The target was the Regulator of ribonuclease activity B domain-containing protein from Pseudomonadota.

Target sequence: MELVFSMTNSRVSMDWPADADGDVFRRLESNGFDFNKDYAVDYNVDFETWPPVPAALKLLREQYGQIEIYEPDEDGDGYVLFTILGRVTYEGVTSIQRNTSAIMQPYGGICETWGVLH

Starting minibinder: MSVEVKTTVEPRRDASGRPYLFVYFVFTMVNDEGDEFVFVIRGDALHDVRPVIEAGLRAALRRFRHALEASQ

Here is the predicted structure of the unmutated complex.
């Protein structure tokens, strides 16, 4: 069975999961992304209320080092950015989002946005 | 600068069984220097995704600017 779904590029494609993170990987792959290099991977933490309490920020700094705090404005809600150097892997990005969300949950925080500049 | 967006809309039900639309966007943004940023934003819509899409695009451009600033 040679055909399943997306046929034009599937010949060398990874079979990424059918979810939001998998779609990022499909886009990276179609753009010629080099999965064998290290990148500064950006993660965003969004909060139910703004600003986040100092204890939440302290935990993020302890876990990830330098963070950037972006205040809400007319174009969007406030959020916190942290960056991790490493390979971009599905298991890596999903585990970081899950772990960070668990840590931030008592503070109304969630990590469900990530991206990579390359 | 170029911007590509893939939008996925999935019907879902919340814990109470109420229908809603789960929406996510995969953005690909390339500036004139060739820097490329790929990222995901998630959102929800009750009946009309247009406001969610409009807000998502605005937030994405903002987050792209922030990612470039942070990389310096």
């Amino acid at each position: 069975m040679e055909l399943v779904f997306s046929m034009t590029n599937s010949r060398v494609s990874m079979d990424w999961p059918a979810d939001a993170d998998g779609d990022v990987f499909r886009r990276l792959e179609s753009n010629g992304f080099d999965f064998n290099k290290d990148y500064a991977v950006d993660y965003n933490v969004d909060f139910e209320t703004w600003p986040p309490v100092p204890a939440a920020l302290k935990l993020l700094r302890e876990q990830y080092g330098q963070i950037e705090i972006y205040e809400p404005d007319e174009d969007g809600d406030g959020y916190v950015l942290f960056t991790i150097l490493g390979r971009v892997t599905y298991e890596g990005v999903t585990s970081i989002q899950r772990n960070t969300s668990a840590i931030m949950q008592p503070y109304g925080g969630i990590c469900e946005t990530w991206g990579v500049l390359h | 600068m170029s911007v590509e967006v893939k939008t996925t809309v999935e019907p879902r039900r919340d814990a109470s069984g109420r229908p809603y639309l789960f929406v996510y966007f995969v953005f690909t943004m390339v500036n004139d220097e060739g820097d490329e940023f790929v990222f995901v934003i998630r959102g929800d819509a009750l009946h009309d995704v247009r406001p969610v899409i409009e807000a998502g695009l605005r937030a994405a451009l903002r987050r792209f600017r922030h990612a470039l600033e942070a990389s310096q």

All structures and binding effects described here came from computational prediction, not from measurement.

## Design 1

T28->D replaced a threonine on the binder's second strand that hydrogen-bonded to target R27. The predicted effect on binding was unfavorable. The aspartate found no steady partner, the binder shifted, and its E4 and K6 lost their salt bridges to target R27 and D23. A nearby arginine evidently did not guarantee an ion pair.

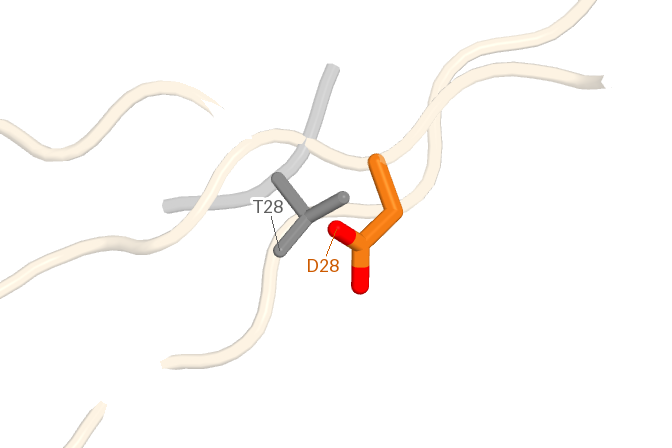
T28->D, with the old binder overlaid on the new pose, the old side chain gray and the new orange; target residues, blue in close-ups, are too distant to appear. Dashes in these pictures mark polar contacts in a single prediction; only those that persist from model to model count as bonds in the text.

## Design 2

E36->R reversed a charge on the third strand, where glutamate hydrogen-bonded to target N31 and H118. The edit was predicted to strengthen binding, and this design became the parent. Arginine gave up the side-chain hydrogen bonds but kept the backbone pairing with H118. Its positive charge probably suited the acidic target better.

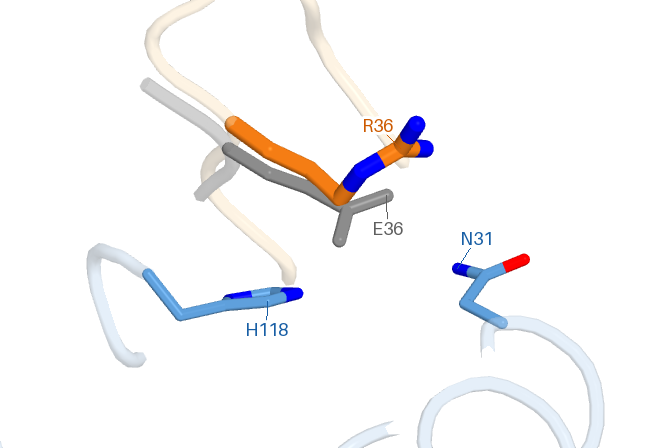
E36->R beside target N31 and H118.

## Design 3

R62->Y removed a helix arginine that formed a salt bridge with target D73 and bonded to the backbone of E71 and D77. As modeled, it greatly impaired binding. Tyrosine lay against the same loop but kept only the E71 bond, suggesting that an aromatic ring could not replace a cation in this acidic region.

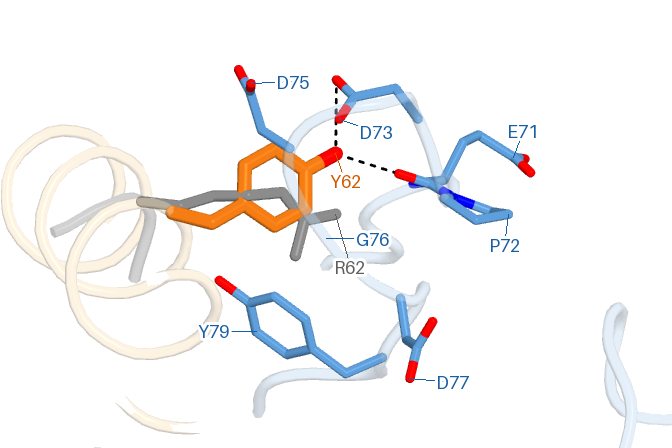
R62->Y with target E71, D73, D75, D77 and Y79.

## Design 4

A67->Y enlarged a helix alanine that rested against target L117. The computed effect on binding was unfavorable. Tyrosine reached target D42 and L81 and hydrogen-bonded to N44, but both it and binder F64 were now out of contact with L117. The new interactions may not have repaid that hydrophobic loss.

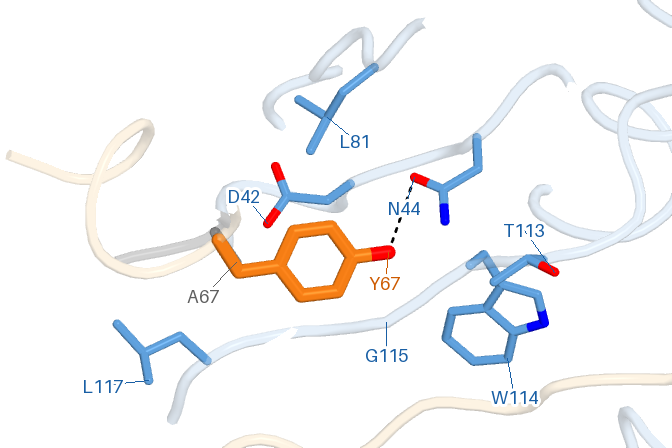
A67->Y among target D42, N44, L81 and L117.

## Design 5

V40->N altered a third-strand valine that touched target V24 and W114 and paired with the W114 backbone. The binder was predicted to hold about as well as the parent, which was retained. Asparagine preserved the pairing and added hydrogen bonds to target D21 and the backbone of A20 and W114, perhaps just offsetting the cost of burying an amide.

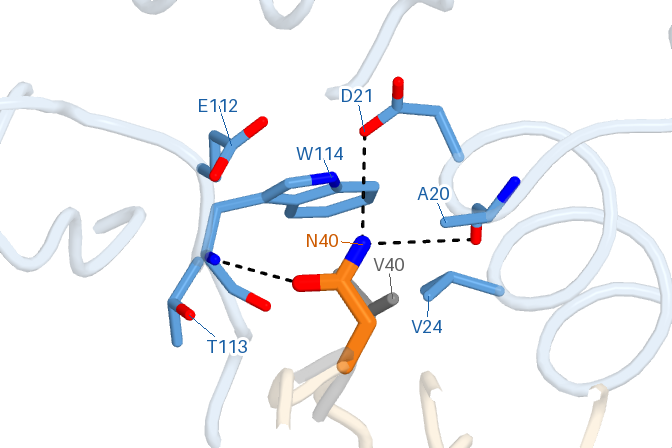
V40->N with target A20, D21, V24 and W114.

## Design 6

Y24->S/R42->K changed two strands. Binder Y24 had contacted target A20 and D23, while R42 formed a salt bridge with target D21 and bonded to Q97 and the E112 backbone. In the model the pair enhanced binding, and both edits were carried forward. Serine only grazed A20, whereas lysine reproduced the arginine's interactions. The ring seemed dispensable, but the contacts did not explain the gain or assign it to either edit.

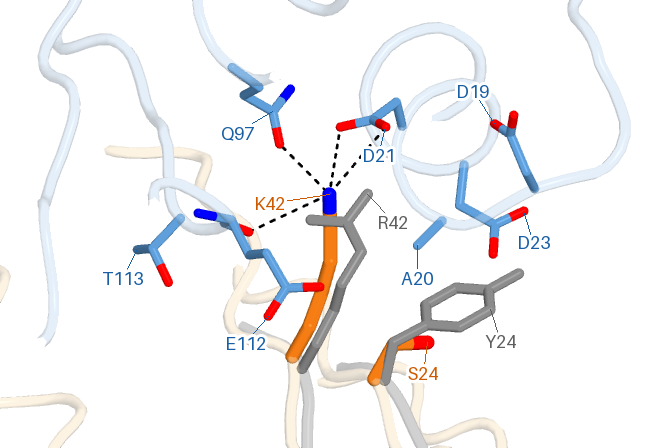
Y24->S/R42->K with target A20, D21, D23, Q97 and E112.

## Design 7

H66->Y replaced a helix histidine that lay against target Y70 and Y79, with hydrogen bonds to both. The predicted effect on binding was strongly unfavorable. Tyrosine merely touched Y70, and binder R63 lost its salt bridge to target D46. The larger ring probably could not match histidine's bonding geometry.

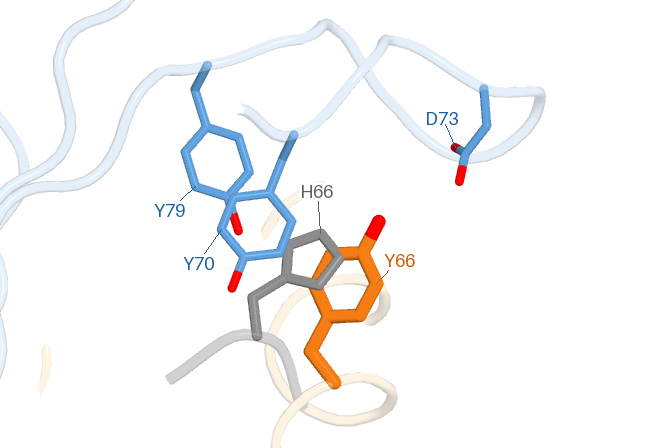
H66->Y beside target Y70, D73 and Y79.

## Design 8

F37->Y/V40->R altered the third strand, where F37 covered target G115, V116 and L117, and V40 met target V24 and W114. The binder was predicted to be far weaker than the parent. Y37 added a hydrogen bond to target D42. R40 took over target D21 and Q97 from binder K42 and lost the backbone pairing with W114. Competition between the cations was a plausible cause, although neither edit was tested alone.

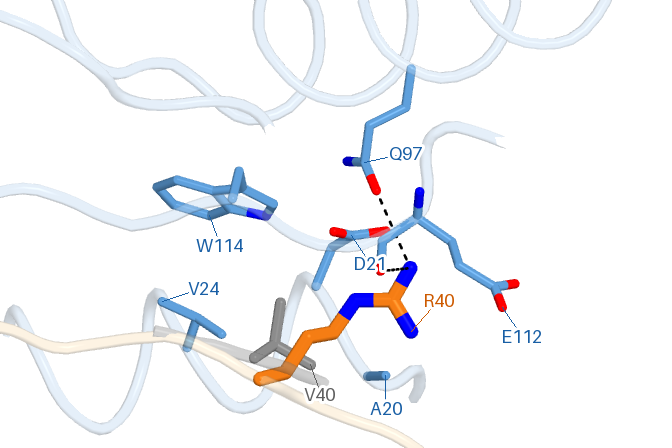
V40->R with target A20, D21, Q97, E112 and W114.

## Design 9

V38->T introduced a hydroxyl on the third strand, where valine touched target R27, L28 and H118 and paired with the V116 backbone. The modeled edit enhanced binding, making this design the parent. Threonine kept the pairing and the R27 and L28 contacts while hydrogen-bonding to H118. It likely profited from adding a polar bond with little change of shape.

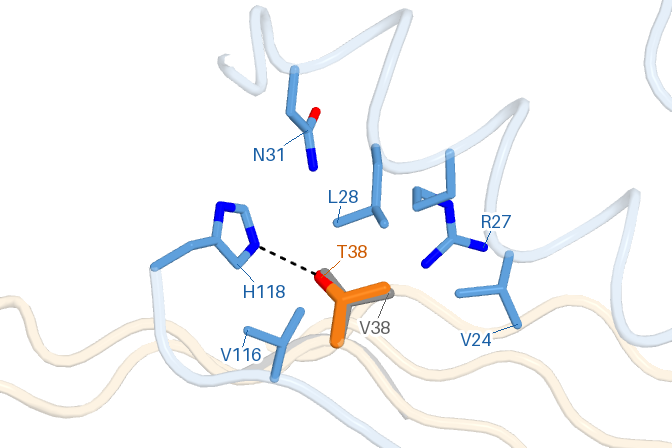
V38->T among target R27, L28, V116 and H118.

## Design 10

T38->V/V40->N removed the hydroxyl bonded to target H118 and replaced the valine beside target V24 and W114. The computed effect on binding was unfavorable. The H118 bond disappeared, and binder K42 lost its links to target D21 and Q97. Since V40->N alone had been neutral in an earlier parent, the reversal at position 38 was the likelier cause.

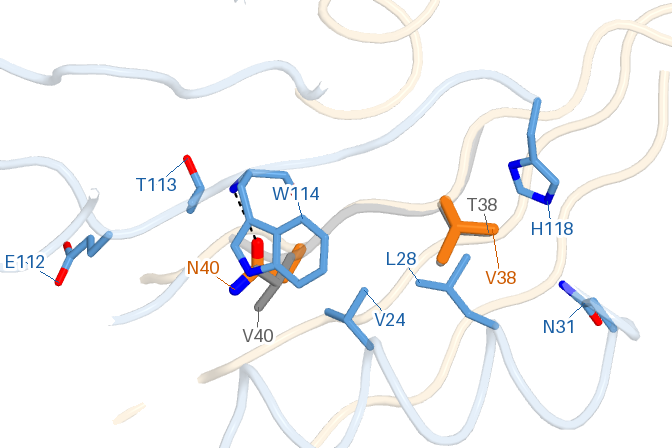
T38->V/V40->N with target V24, L28, W114 and H118.

## Design 11

K42->I put a branched hydrocarbon in place of the third-strand lysine that engaged target D21 and Q97. Predicted binding fell far below the parent's. The binder could not be placed reliably, so no new contacts could be read; loss of the charged group may have contributed.

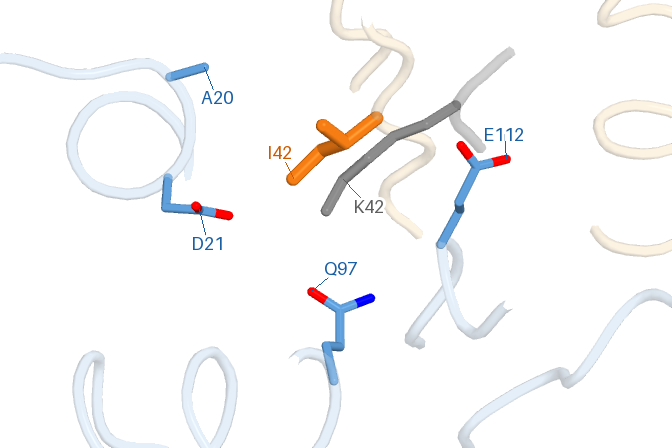
K42->I with target A20, D21, Q97 and E112.

## Design 12

D35->R/K42->R changed a third-strand aspartate without a steady partner and the lysine paired with target D21. As modeled, the combination severely impaired binding. R35 only brushed target L117, and R42 kept the D21 and Q97 interactions. Binder V26 lost its backbone bond to target R27, and binder A70 left target L81, but these changes hardly explained so large a decline. Neither edit could be blamed separately.

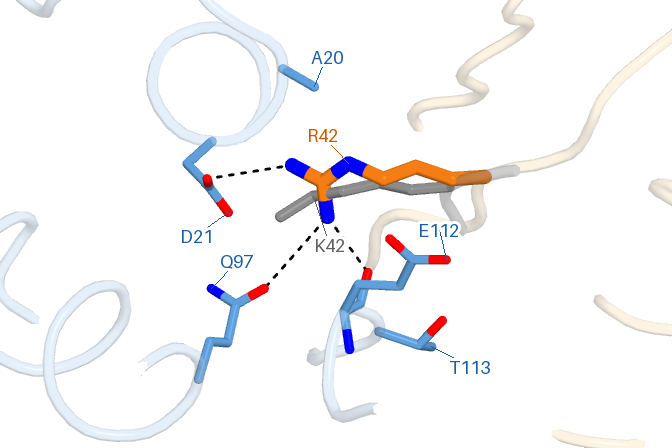
K42->R beside target D21, Q97 and E112.

## Design 13

T28->D again replaced the threonine bonded to target R27, now in the parent from design 9. Its predicted effect on binding was essentially null, and it was not kept. Aspartate lay against R27 and hydrogen-bonded to target N31, perhaps compensating for binder V26 losing its hold on R27. The contrast with design 1 suggested that the edit's cost depended on the surrounding sequence.

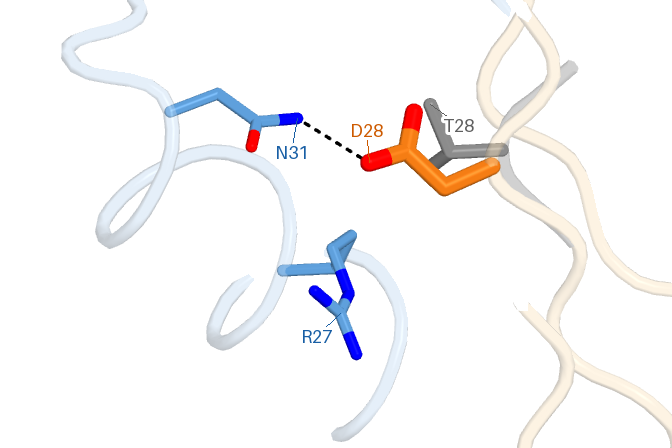
T28->D beside target R27 and N31.

## Design 14

R36->L removed the charge from the third-strand residue lying against target H118. The binder was predicted to hold more weakly than the parent. Leucine retained both that contact and the backbone pairing, though binder V40 lost a backbone bond to target T113. Arginine had now outranked an acidic and a neutral residue, consistent with a longer-range electrostatic benefit.

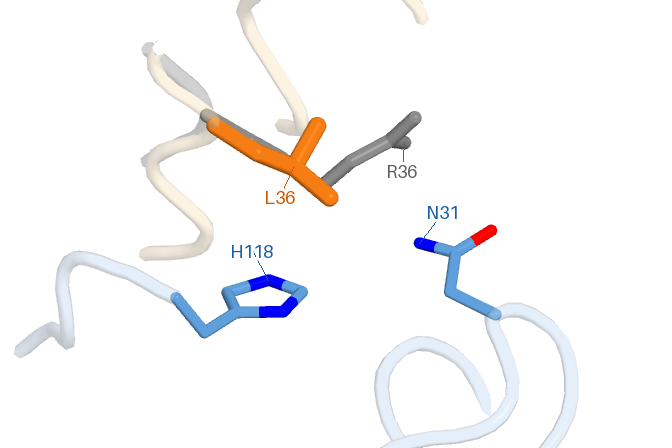
R36->L beside target N31 and H118.

## Design 15

K42->A truncated the lysine that bonded to target D21 and Q97 and touched A20 and E112. In the model this impaired binding. Alanine made only glancing contact with target E112 and T113. Both nonpolar replacements thus pointed to the value of lysine's charged tip, and isoleucine's branched bulk may have added to its penalty.

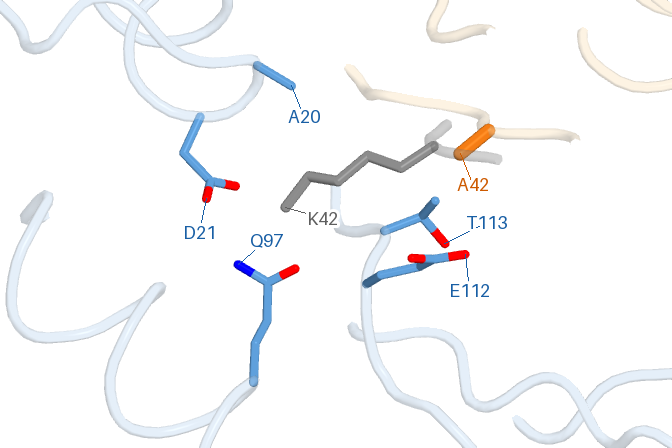
K42->A with target D21, Q97, E112 and T113.

## Design 16

R65->K exchanged cations at a helix position with no lasting target contact. The computed effect on binding was negligible, and the parent stayed. Lysine likewise found no partner, as might be expected of a conservative edit outside the interface.

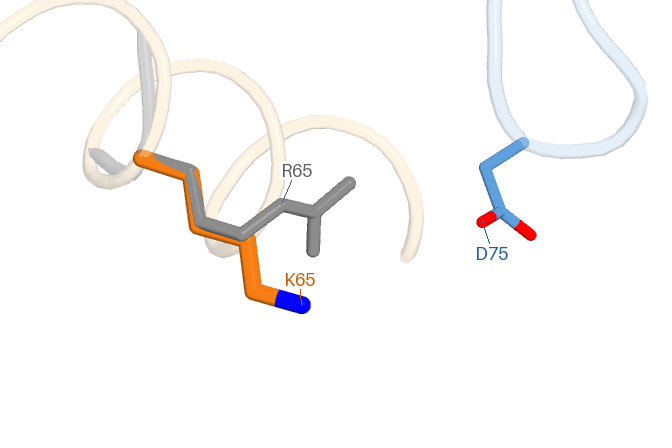
R65->K with target D75.

## Design 17

S71->W placed a large ring near the end of the helix, where serine had just brushed target L117. Binding was predicted to be much weaker than the parent's. Tryptophan settled against L117, but binder R63 traded its bonds to target N44 and D46 for a salt bridge to D42, and binder H66 lost its backbone bond to target Y70. Accommodating the ring apparently disturbed the helix's other contacts.

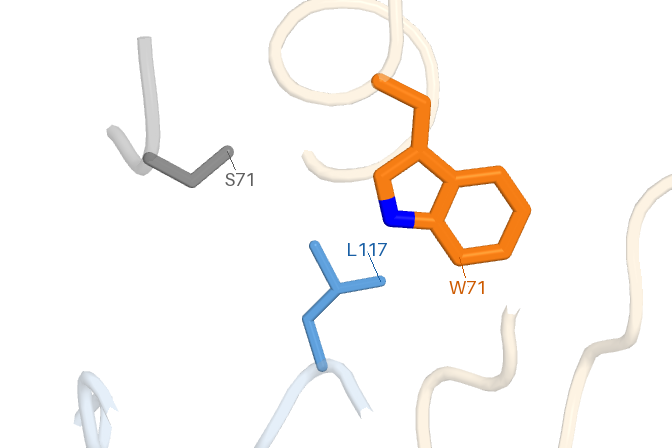
S71->W beside target L117, with the old binder overlaid on the new pose.

## Design 18

T28->D/F39->M changed the threonine bonded to target R27 and a third-strand phenylalanine that skimmed target W114 and G115. The modeled pair left binding about the same and was not adopted. Aspartate again bonded to target N31 as binder V26 released R27, while methionine made only faint contacts. Small gains and losses may have cancelled.

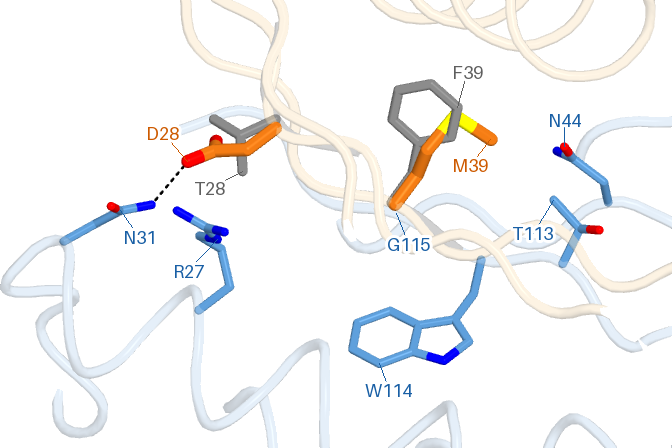
T28->D/F39->M with target R27, N31, N44, W114 and G115.

## Design 19

F39->M alone replaced the phenylalanine lightly touching target W114 and G115. Its predicted effect on binding was roughly null, and the parent was retained. Methionine grazed those residues along with target N44 and T113, suggesting that neither side chain contributed much.

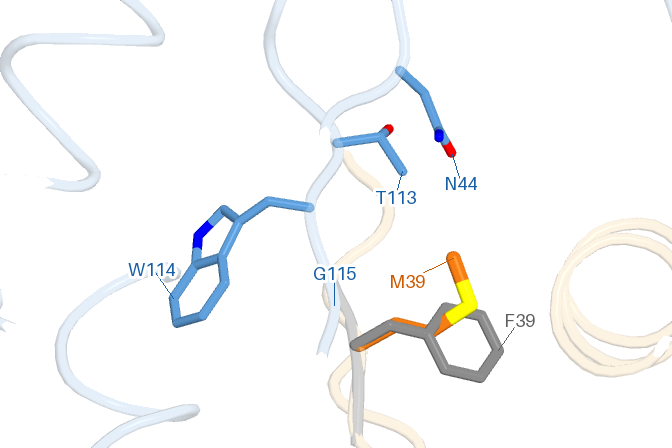
F39->M with target N44, T113, W114 and G115.

## The resulting binder

Design 9 ranked best overall, with predicted binding far better than that of the start. It carried Y24->S/E36->R/V38->T/R42->K.

Final sequence: MSVEVKTTVEPRRDASGRPYLFVSFVFTMVNDEGDRFTFVIKGDALHDVRPVIEAGLRAALRRFRHALEASQ

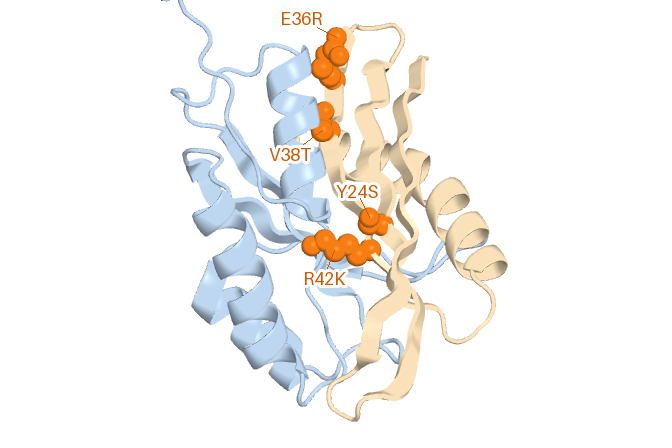
The final complex, with the target pale blue, the binder pale orange and side chains differing from the start shown as orange spheres.

## What the predictions favored

The predictions favored a binder whose third strand paired, through the backbone at positions 36, 38 and 40, with target H118, V116 and W114. Along it they preferred arginine at 36, threonine at 38, a compact valine or asparagine at 40, and a cation at 42 to meet target D21, with lysine in the best design. Binder F37 covered target G115 to L117, while binder K6, V26 and T28 met the target helix bearing D23 and R27.

On the binder's helix, the models favored R62 for the acidic loop around target D73, R63 bonded to target N44 and D46, and H66 against target Y70 and Y79. Binder positions 39 and 65 tolerated conservative edits, and aspartate at 28 was neutral at best. The predictions argued against nonpolar residues at 42, against large aromatic rings at 62, 66, 67 or 71 and, less certainly, against a competing arginine at 40.